The starting design is an antibody Fv that sits across a helix and the adjoining strands of its target, a bacterial HicA family toxin from a type II toxin-antitoxin system.

Target: MATLKIRDINKALLKKGFFSQESDHTFFYLFVNGQKTSIWTKYSHGEKEIGNPLIAQMASQTKLEKDQFMDLIRCPLSKEKYIDILKNNGHIK

Starting design: VH: QVKLVESGGGVVQPGRSLRLSCEASGFTFDDYIIHWVRQAPGKGLEWVAVIGLGGDYRYYADSVKGRFTISRDNSKNTVFMQMDSLRAEDTAVYYCHRGLSAGTDDDAYWGQGTLVTVSS VL: DIQMTQSPSTLSASVGDRVTITCRASQSGGSSLAWYQQKAGKAPKLLIYKATNLDSGVPSRFSGSGSETDFTLTISSLQPDDVATYYCQQRYLPLLTFGQGTKVEIK

The predicted pose of the binder on its target:
């Protein structure tokens, strides 16, 4: 049911501390205090929107539940709160 | 035709301030991130700062963090850089450089540059 | 942090020689690497984007290769007009990183 536009994903991830690279996919890597973390996600070129299966995949890669990932992209989940979630769950220090 | 024009350079003493401008035309300015890149005389290119679409994010090189502030006015198709507490090592030609959103890998437009000289 | 190391720093060659410049990234940047040519007193000019693609109007004697961390710019037959400094640029959006440059001269 839910969809996200690729442009909204790009804008949100770059705002929330991810840096992107282009290869066979568009990759996003989370940096904290100038240091690359183990947190990443990706999407394939071609589509303007992604649906539930790919949203779930990106949520898992970013170490979030699907609803948290939607909040990350659609604004309510701030960079600071996201980093807190990752620390509390032991994904970053 | 994409065009970027830098201005506001000049000669100033250490500790003083300057404000650079970059006026853009020939493209939908709001859709692009903009960088400042500088080059000291006889030296290589050094990335300085970037501003996101609508100013959503700003990043700075460690060498200028806390002293330089990038901003943009999309109604005027202009990017600014406020340079405070200038040092001799900030002496360089400053270029405005158009970057792209993630997911694309297009283009590399540069302005002609504006010279900033910081000397006693 | 990502660091770009170009080699050599200075290169002197004869007209007609094959010239090779290398660029090594400290971390993988995929294929988001560009090569620029800069002549004295001018802004940089794009030669190669996405590691291998020639920009419009660039002579076919220029080529780019490589991926991930190791990239090469080749001039198949050096011409006098190719005297310039060459820079690689890796893009880790929103950041950019430049190599230190390679100055190419004619003997």
């Amino acid at each position: 049911m839910a969809t996200l536009k690729i442009r909204d994903i790009n804008k949100a991830l770059l705002k929330k501390g991810f840096f992107s690279q282009e290869s066979d996919h568009t990759f996003f890597y989370l940096f904290v205090n100038g240091q690359k973390t183990s947190i990443w996600t990706k999407y394939s070129h071609g589509e303007k929107e992604i649906g539930n299966p790919l949203i779930a995949q990106m949520a898992s890669q970013t170490k979030l539940e699907k609803d948290q990932f939607m909040d990350l992209i659609r604004c309510p989940l701030s960079k600071e709160k996201y980093i807190d979630i990752l620390k509390n769950n032991g994904h970053i220090k | 035709q994409v065009k970027l024009v830098e201005s506001g350079g000049g000669v100033v003493q250490p500790g003083r301030s300057l404000r650079l401008s970059c006026e853009a035309s020939g493209f939908t300015f709001d859709d692009y991130i903009i960088h400042w890149v500088r080059q000291a005389p006889g030296k290589g290119l050094e990335w300085v700062a970037v501003i996101g679409l609508g100013g959503d994010y700003r990043y700075y090189a460690d060498s200028v963090k806390g002293r330089f502030t990038i901003s943009r006015d999309n109604s005027k198709n202009t990017v600014f850089m406020q340079m405070d507490s200038l040092r001799a090592e900030d002496t360089a030609v400053y270029y405005c450089h158009r970057g792209l959103s993630a997911g694309t890998d297009d283009d590399a437009y540069w302005g002609q540059g504006t010279l900033v000289t910081v000397s006693s | 942090d990502i660091q770009m190391t170009q080699s050599p720093s200075t290169l002197s060659a004869s007209v007609g020689d094959r010239v090779t410049i290398t660029c090594r990234a400290s971390q993988s940047g995929g294929s988001s690497l560009a090569w620029y040519q800069q002549k004295a007193g001018k802004a940089p000019k794009l030669l190669i984007y996405k590691a291998t693609n020639l920009d419009s109007g660039v002579p076919s004697r220029f080529s780019g290769s490589g991926s991930e961390t190791d990239f090469t710019l080749t001039i198949s037959s050096l011409q006098p007009d190719d005297v310039a400094t060459y820079y690689c640029q890796q893009r880790y959006l929103p950041l950019l990183t430049f190599g230190q440059g390679t100055k190419v001269e004619i003997k």

Numbering is sequential along each chain. At the target helix, heavy-chain Asp56 pairs with Lys11, heavy-chain Tyr57 lies against Leu14 and Lys15, and heavy-chain Ala102 meets Asn10. Heavy-chain Tyr59 and light-chain Tyr92, Pro94 and Leu95 surround target Phe19, while hydrogen bonds follow the target strand from Ser20 to Glu22. All structures and effects here come from comparing computed predictions, not from measurement.

## Variant 1: Longer acids

Under heavy-chain Asp30Glu + Asp56Glu, predicted binding is better, and the variant becomes the parent. Heavy-chain residue 56 gives up its salt bridge to target Lys11 and only grazes Lys15, while residue 30 has no stable contact in either form. Light-chain Lys50 now meets target Glu22, but the contacts do not clearly explain the gain.

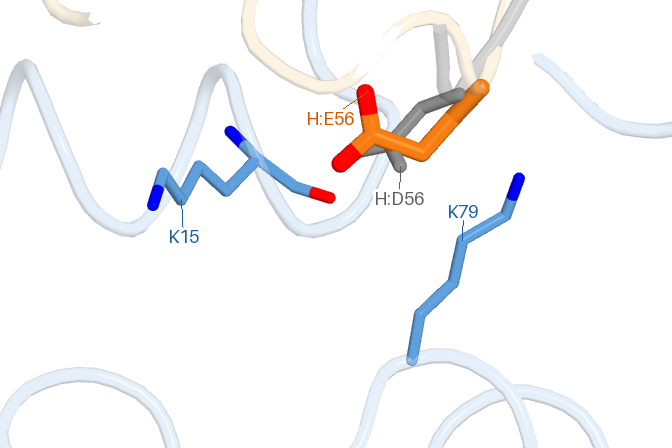
Heavy-chain Asp56Glu is overlaid in the new pose, with the old side chain gray, the new orange, and target Lys15 and Lys79 blue. Only one of the repeated predictions is pictured each time, with dashes for its possible hydrogen bonds; the description keeps to bonds found in a majority of the models.

## Variant 2: Added polarity

Following heavy-chain Ala102Ser + light-chain Ser32Glu, predicted affinity decreases. In the parent, Ala102 rests on target Phe28, and Ser32 bonds to the backbone of target Glu22. A hydroxyl may suit the aromatic surface poorly, or the new acid may repel Glu22, but the variant has no reliable pose to show either.

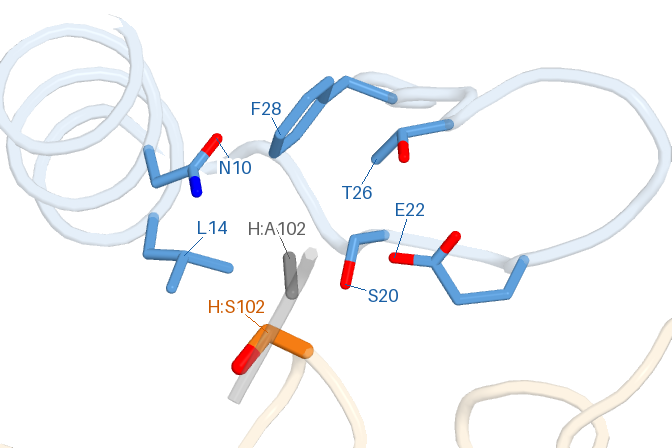
Heavy-chain Ala102Ser is shown with target Asn10, Ser20 and Phe28.

## Variant 3: Larger aromatics

Heavy-chain Glu56Tyr + light-chain Tyr92Trp is predicted to be a far worse binder. The parent's Glu56 skims target Lys15, and its Tyr92 lies against target Gln21. The added rings may be hard to accommodate, although their placement is uncertain.

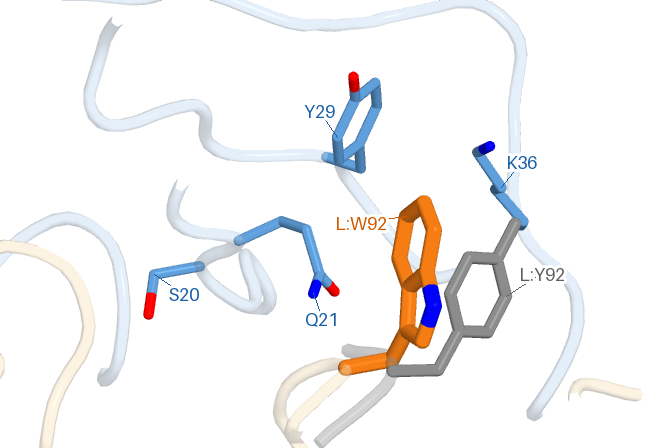
Light-chain Tyr92Trp is overlaid on the parent's pose near target Gln21, Tyr29 and Lys36.

## Variant 4: Three loops

The computed outcome of heavy-chain Leu53Ala + light-chain Ser31Ile + light-chain Arg91Lys is a loss in binding. Beforehand, Leu53 touches target Lys11, Ser31 bonds to the backbone of target Glu22, and Arg91 brushes the same strand. The variant cannot be placed with confidence, and no single change can be blamed.

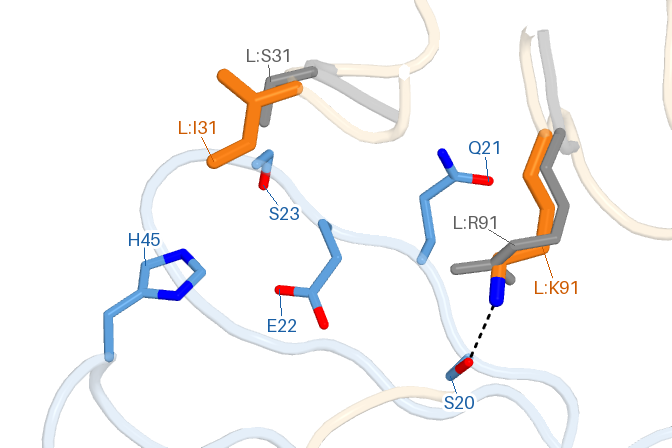
Light-chain Ser31Ile + Arg91Lys appears beside target Ser20, Gln21, Glu22 and Ser23.

## Variant 5: Moving a tyrosine

With light-chain Ser32Tyr + Tyr92Thr, modelled binding deteriorates sharply. Both original residues contact target Gln21, and Ser32 also bonds to the backbone of target Glu22. No dependable pose emerges, leaving crowding at light-chain position 32 and lost packing at 92 as possible causes.

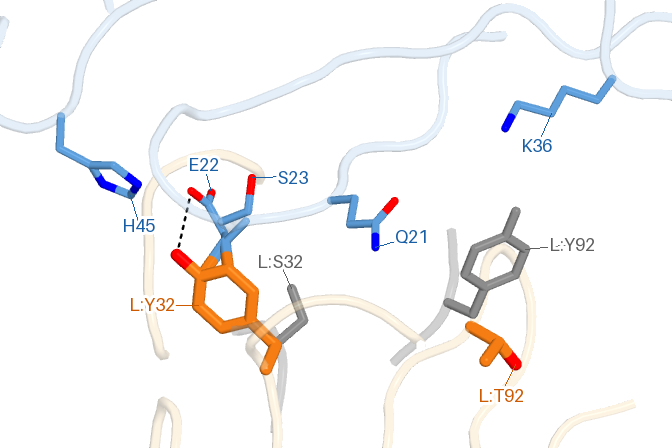
Light-chain Ser32Tyr + Tyr92Thr is drawn with target Gln21, Glu22 and Lys36.

## Variant 6: Redistributing bulk

Under heavy-chain Leu53Ala + Tyr57Gln + Gly103Leu, predicted binding is far worse. In the parent, Leu53 meets target Lys11, Tyr57 has no lasting contact, and the Gly103 backbone bonds to target Glu22. The new arrangement is too uncertain to explain the loss.

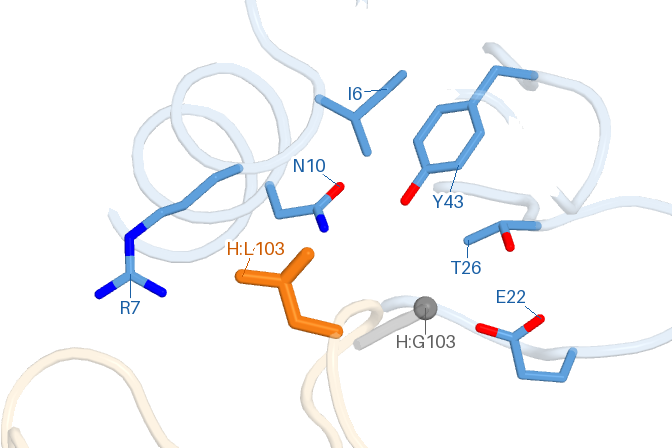
Heavy-chain Gly103Leu is shown among target Arg7, Asn10, Glu22 and Tyr43.

## Variant 7: Ring substitutions

Following heavy-chain Tyr59Phe + light-chain Leu93Phe, expected affinity falls steeply. The parent's Tyr59 rests on target Phe19, while Leu93 just reaches target Phe19 and Ser20. One change removes a hydroxyl and the other adds a ring, but without a trustworthy pose the cause stays open.

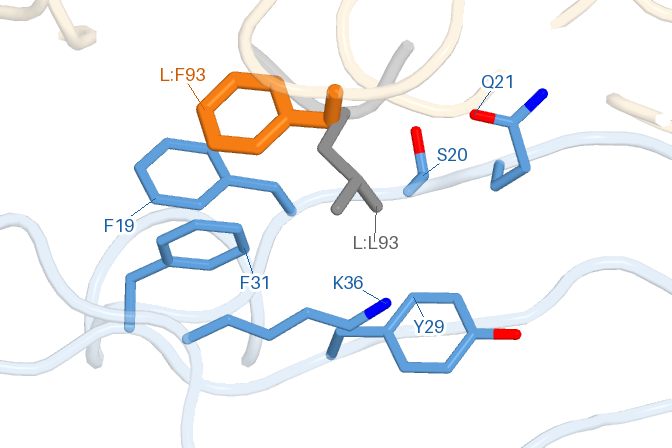
Light-chain Leu93Phe appears with target Phe19, Tyr29 and Phe31.

## Variant 8: Branched side chains

Heavy-chain Leu53Ala + heavy-chain Ala102Val + light-chain Ser31Ile is predicted to be a better binder and becomes the parent. Ala53 loses contact with target Lys11. Val102 presses against target Asn10 and Ser20, where alanine had a backbone bond to Asn10 and touched Phe28. Ile31 keeps the backbone pairing with target Glu22 and adds packing against Glu22 and Ser23, although light-chain Ser32 loses its own backbone pairing.

Variant 4 shares the same parent and two of these changes, so the difference lies in adding Val102, retaining light-chain Arg91, or both.

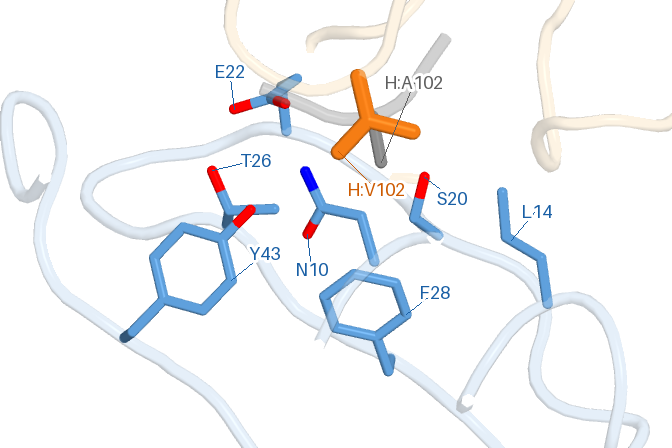
Heavy-chain Ala102Val is drawn with target Asn10, Ser20 and Phe28.

## Variant 9: Moving a leucine

The computed outcome of light-chain Gln27Leu + Leu95Ala is a large loss in binding. Gln27 has no persistent contact in the parent, whereas Leu95 leans on target Phe19. Trimming that leucine plausibly uncovers the ring, though the variant's pose is unresolved.

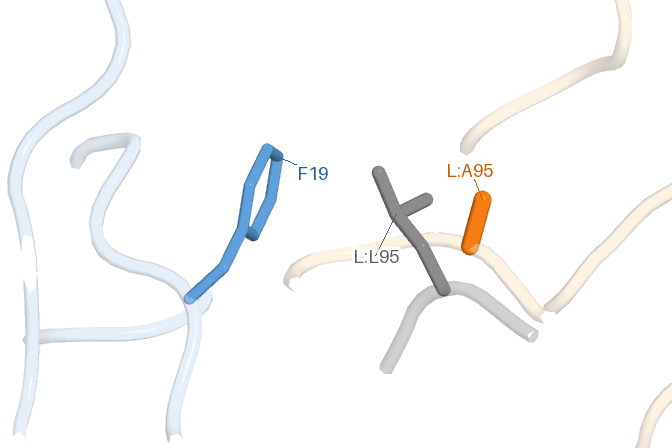
Light-chain Leu95Ala is overlaid on the parent's pose beside target Phe19.

## Variant 10: Polar groups in CDR-H2

With heavy-chain Gly54Asp + Tyr57Gln, modelled binding improves, and both changes are kept. Asp54 forms a salt bridge to target Lys79, where glycine had no stable contact. Residue 57 leaves target Leu14 and Lys15 for Phe19 and Phe31, and bonds to the backbone of target Gly34.

The pose also shifts. Heavy-chain Glu30 and Asp31 now pair with target Lys15, while light-chain Tyr92 loses its packing. Better charge matching may outweigh that loss.

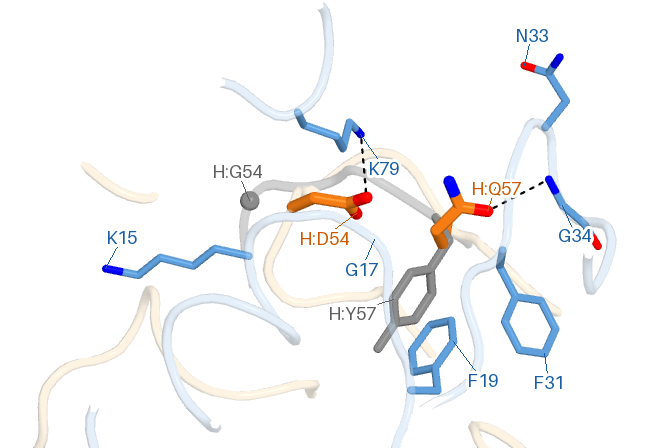
Heavy-chain Gly54Asp + Tyr57Gln is overlaid in the new pose with target Phe19, Phe31, Gly34 and Lys79.

## Variant 11: An acid and an amine

Under heavy-chain Ile33Glu + light-chain Arg91Lys, predicted binding is worse, despite added contacts elsewhere. Lys91 preserves arginine's hydrogen bonds to target Ser20 and Gln21. Glu33 touches target Phe19 as isoleucine does, but shielding a carboxylate from water against a nonpolar ring is likely costly.

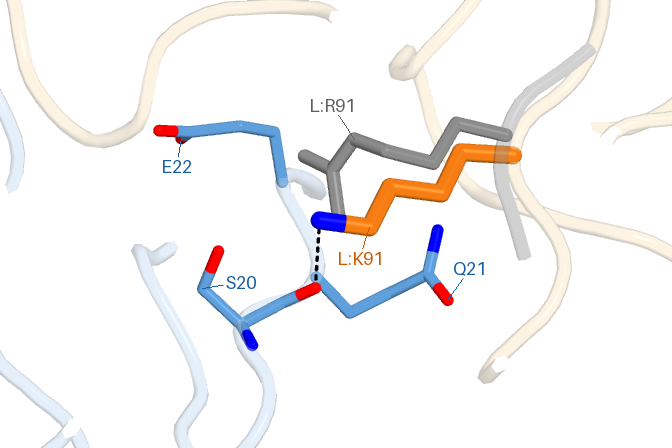
Light-chain Arg91Lys is shown with target Ser20, Gln21 and Glu22.

## Variant 12: Helix and strand contacts

Following heavy-chain Gly103Leu + light-chain Ser32Asn + light-chain Arg91Lys, predicted affinity increases, giving a new parent. Residue 103 trades a backbone bond to target Glu22 for packing along the helix at Asn10, Lys11 and Leu14. Asn32 drops serine's bond to target Gln21, but still bonds to the Glu22 backbone and now lies against that residue. Lys91 keeps the existing bonds.

Covering the helix may drive the gain. Notably, all the changes of variant 6 are now present, suggesting that their value depends on their surroundings.

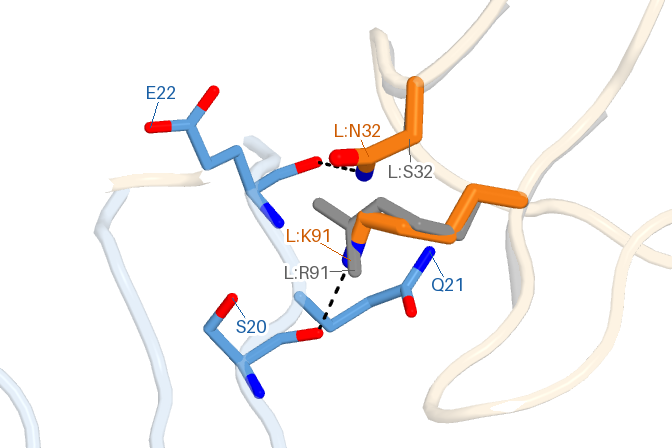
Light-chain Ser32Asn + Arg91Lys appears with target Ser20, Gln21 and Glu22.

## Variant 13: An amide and a ring

Heavy-chain Asp31Gln + Gly52Tyr is expected to be a far worse binder. The parent's Asp31 bridges target Lys11 and Lys15, and Gly52 sits at the margin of target Phe19. Glutamine cannot form those salt bridges and tyrosine may not fit, though no firm pose confirms either explanation.

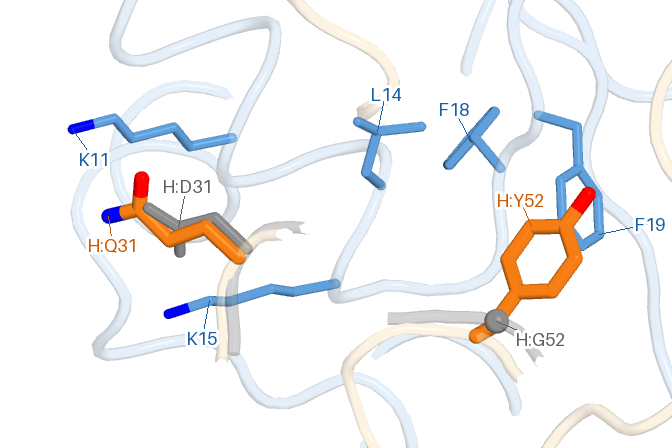
Heavy-chain Asp31Gln + Gly52Tyr is overlaid on the parent's pose near target Lys11, Lys15 and Phe19.

## Variant 14: Hydroxyls in CDR-L1

The computed outcome of light-chain Ile31Thr + Asn32Ser is a loss in binding. Thr31 retains the backbone pairing with target Glu22 but loses the packing, and Ser32 only brushes the strand, without asparagine's hydrogen bond. The salt bridge from light-chain Lys50 to Glu22 also disappears, suggesting a looser hold around that glutamate.

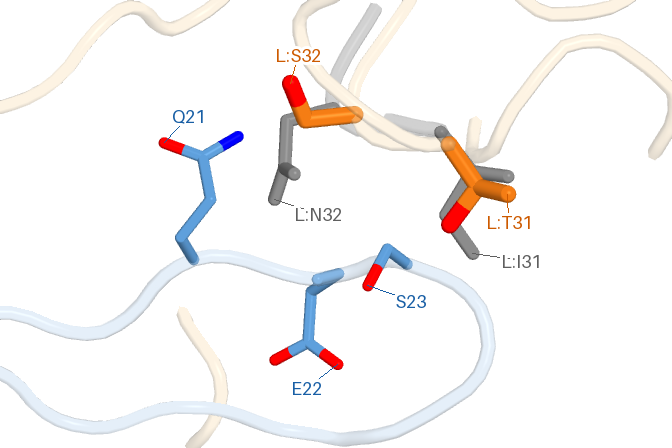
Light-chain Ile31Thr + Asn32Ser is drawn with target Gln21, Glu22 and Ser23.

## Variant 15: Proline and tyrosine

With heavy-chain Gly55Pro + light-chain Leu93Tyr, modelled binding improves, and both changes are kept. Tyr93 retains leucine's contacts with target Phe19, Tyr29, Phe31 and Lys36 and extends its packing to Ser20 and Gln21. Pro55, like glycine, makes no stable contact but may stiffen its loop, where heavy-chain Ala53 now meets target Lys15 and heavy-chain Gln57 switches a hydrogen bond from target Gly34 to Gly17. The two contributions cannot be separated.

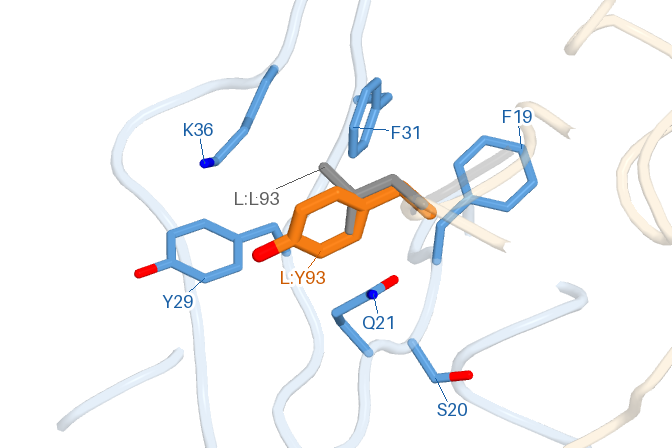
Light-chain Leu93Tyr is shown with target Phe19, Ser20, Gln21, Tyr29, Phe31 and Lys36.

## What the target favors

Variant 15 is the best design overall, with predicted binding far better than at the start.

Final design: VH: QVKLVESGGGVVQPGRSLRLSCEASGFTFEDYIIHWVRQAPGKGLEWVAVIGADPEQRYYADSVKGRFTISRDNSKNTVFMQMDSLRAEDTAVYYCHRGLSVLTDDDAYWGQGTLVTVSS VL: DIQMTQSPSTLSASVGDRVTITCRASQSGGINLAWYQQKAGKAPKLLIYKATNLDSGVPSRFSGSGSETDFTLTISSLQPDDVATYYCQQKYYPLLTFGQGTKVEIK

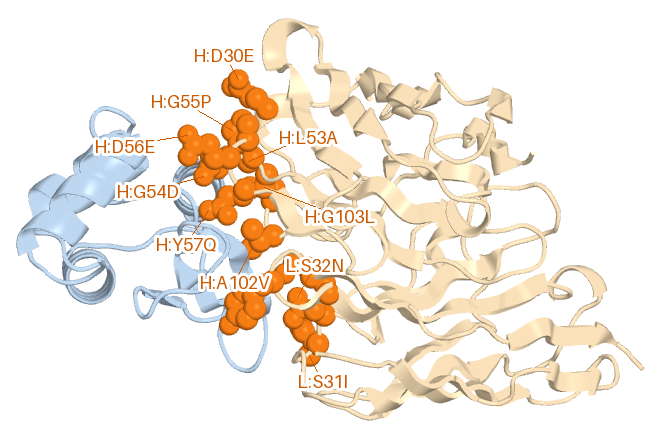
The final complex shows the target in pale blue and the binder in pale orange, with side chains that differ from the start as orange spheres.

The predictions favor acids at heavy-chain positions 30, 31, 54 and 56, facing target Lys11, Lys15 and Lys79, and aliphatic side chains at heavy-chain 102 and 103 against the helix. Around target Phe19 and Phe31 they favor nonpolar and aromatic cover from heavy-chain Ile33 and Tyr59 and light-chain Tyr93 and Pro94, with heavy-chain Gln57 bonding to nearby backbone. The target strand from Ser20 to Glu22 is best served by hydrogen bonds and packing from light-chain Ile31, Asn32 and Lys91, with light-chain Lys50 supplying a countercharge.

The predictions disfavor variants that put acids at heavy-chain 33 or light-chain 32, neutralize heavy-chain Asp31, shorten light-chain Leu95, or add large rings at heavy-chain 52 or light-chain 32. Each of these changes appears only alongside others, so each caution is best judged together with the neighboring residues and the pose.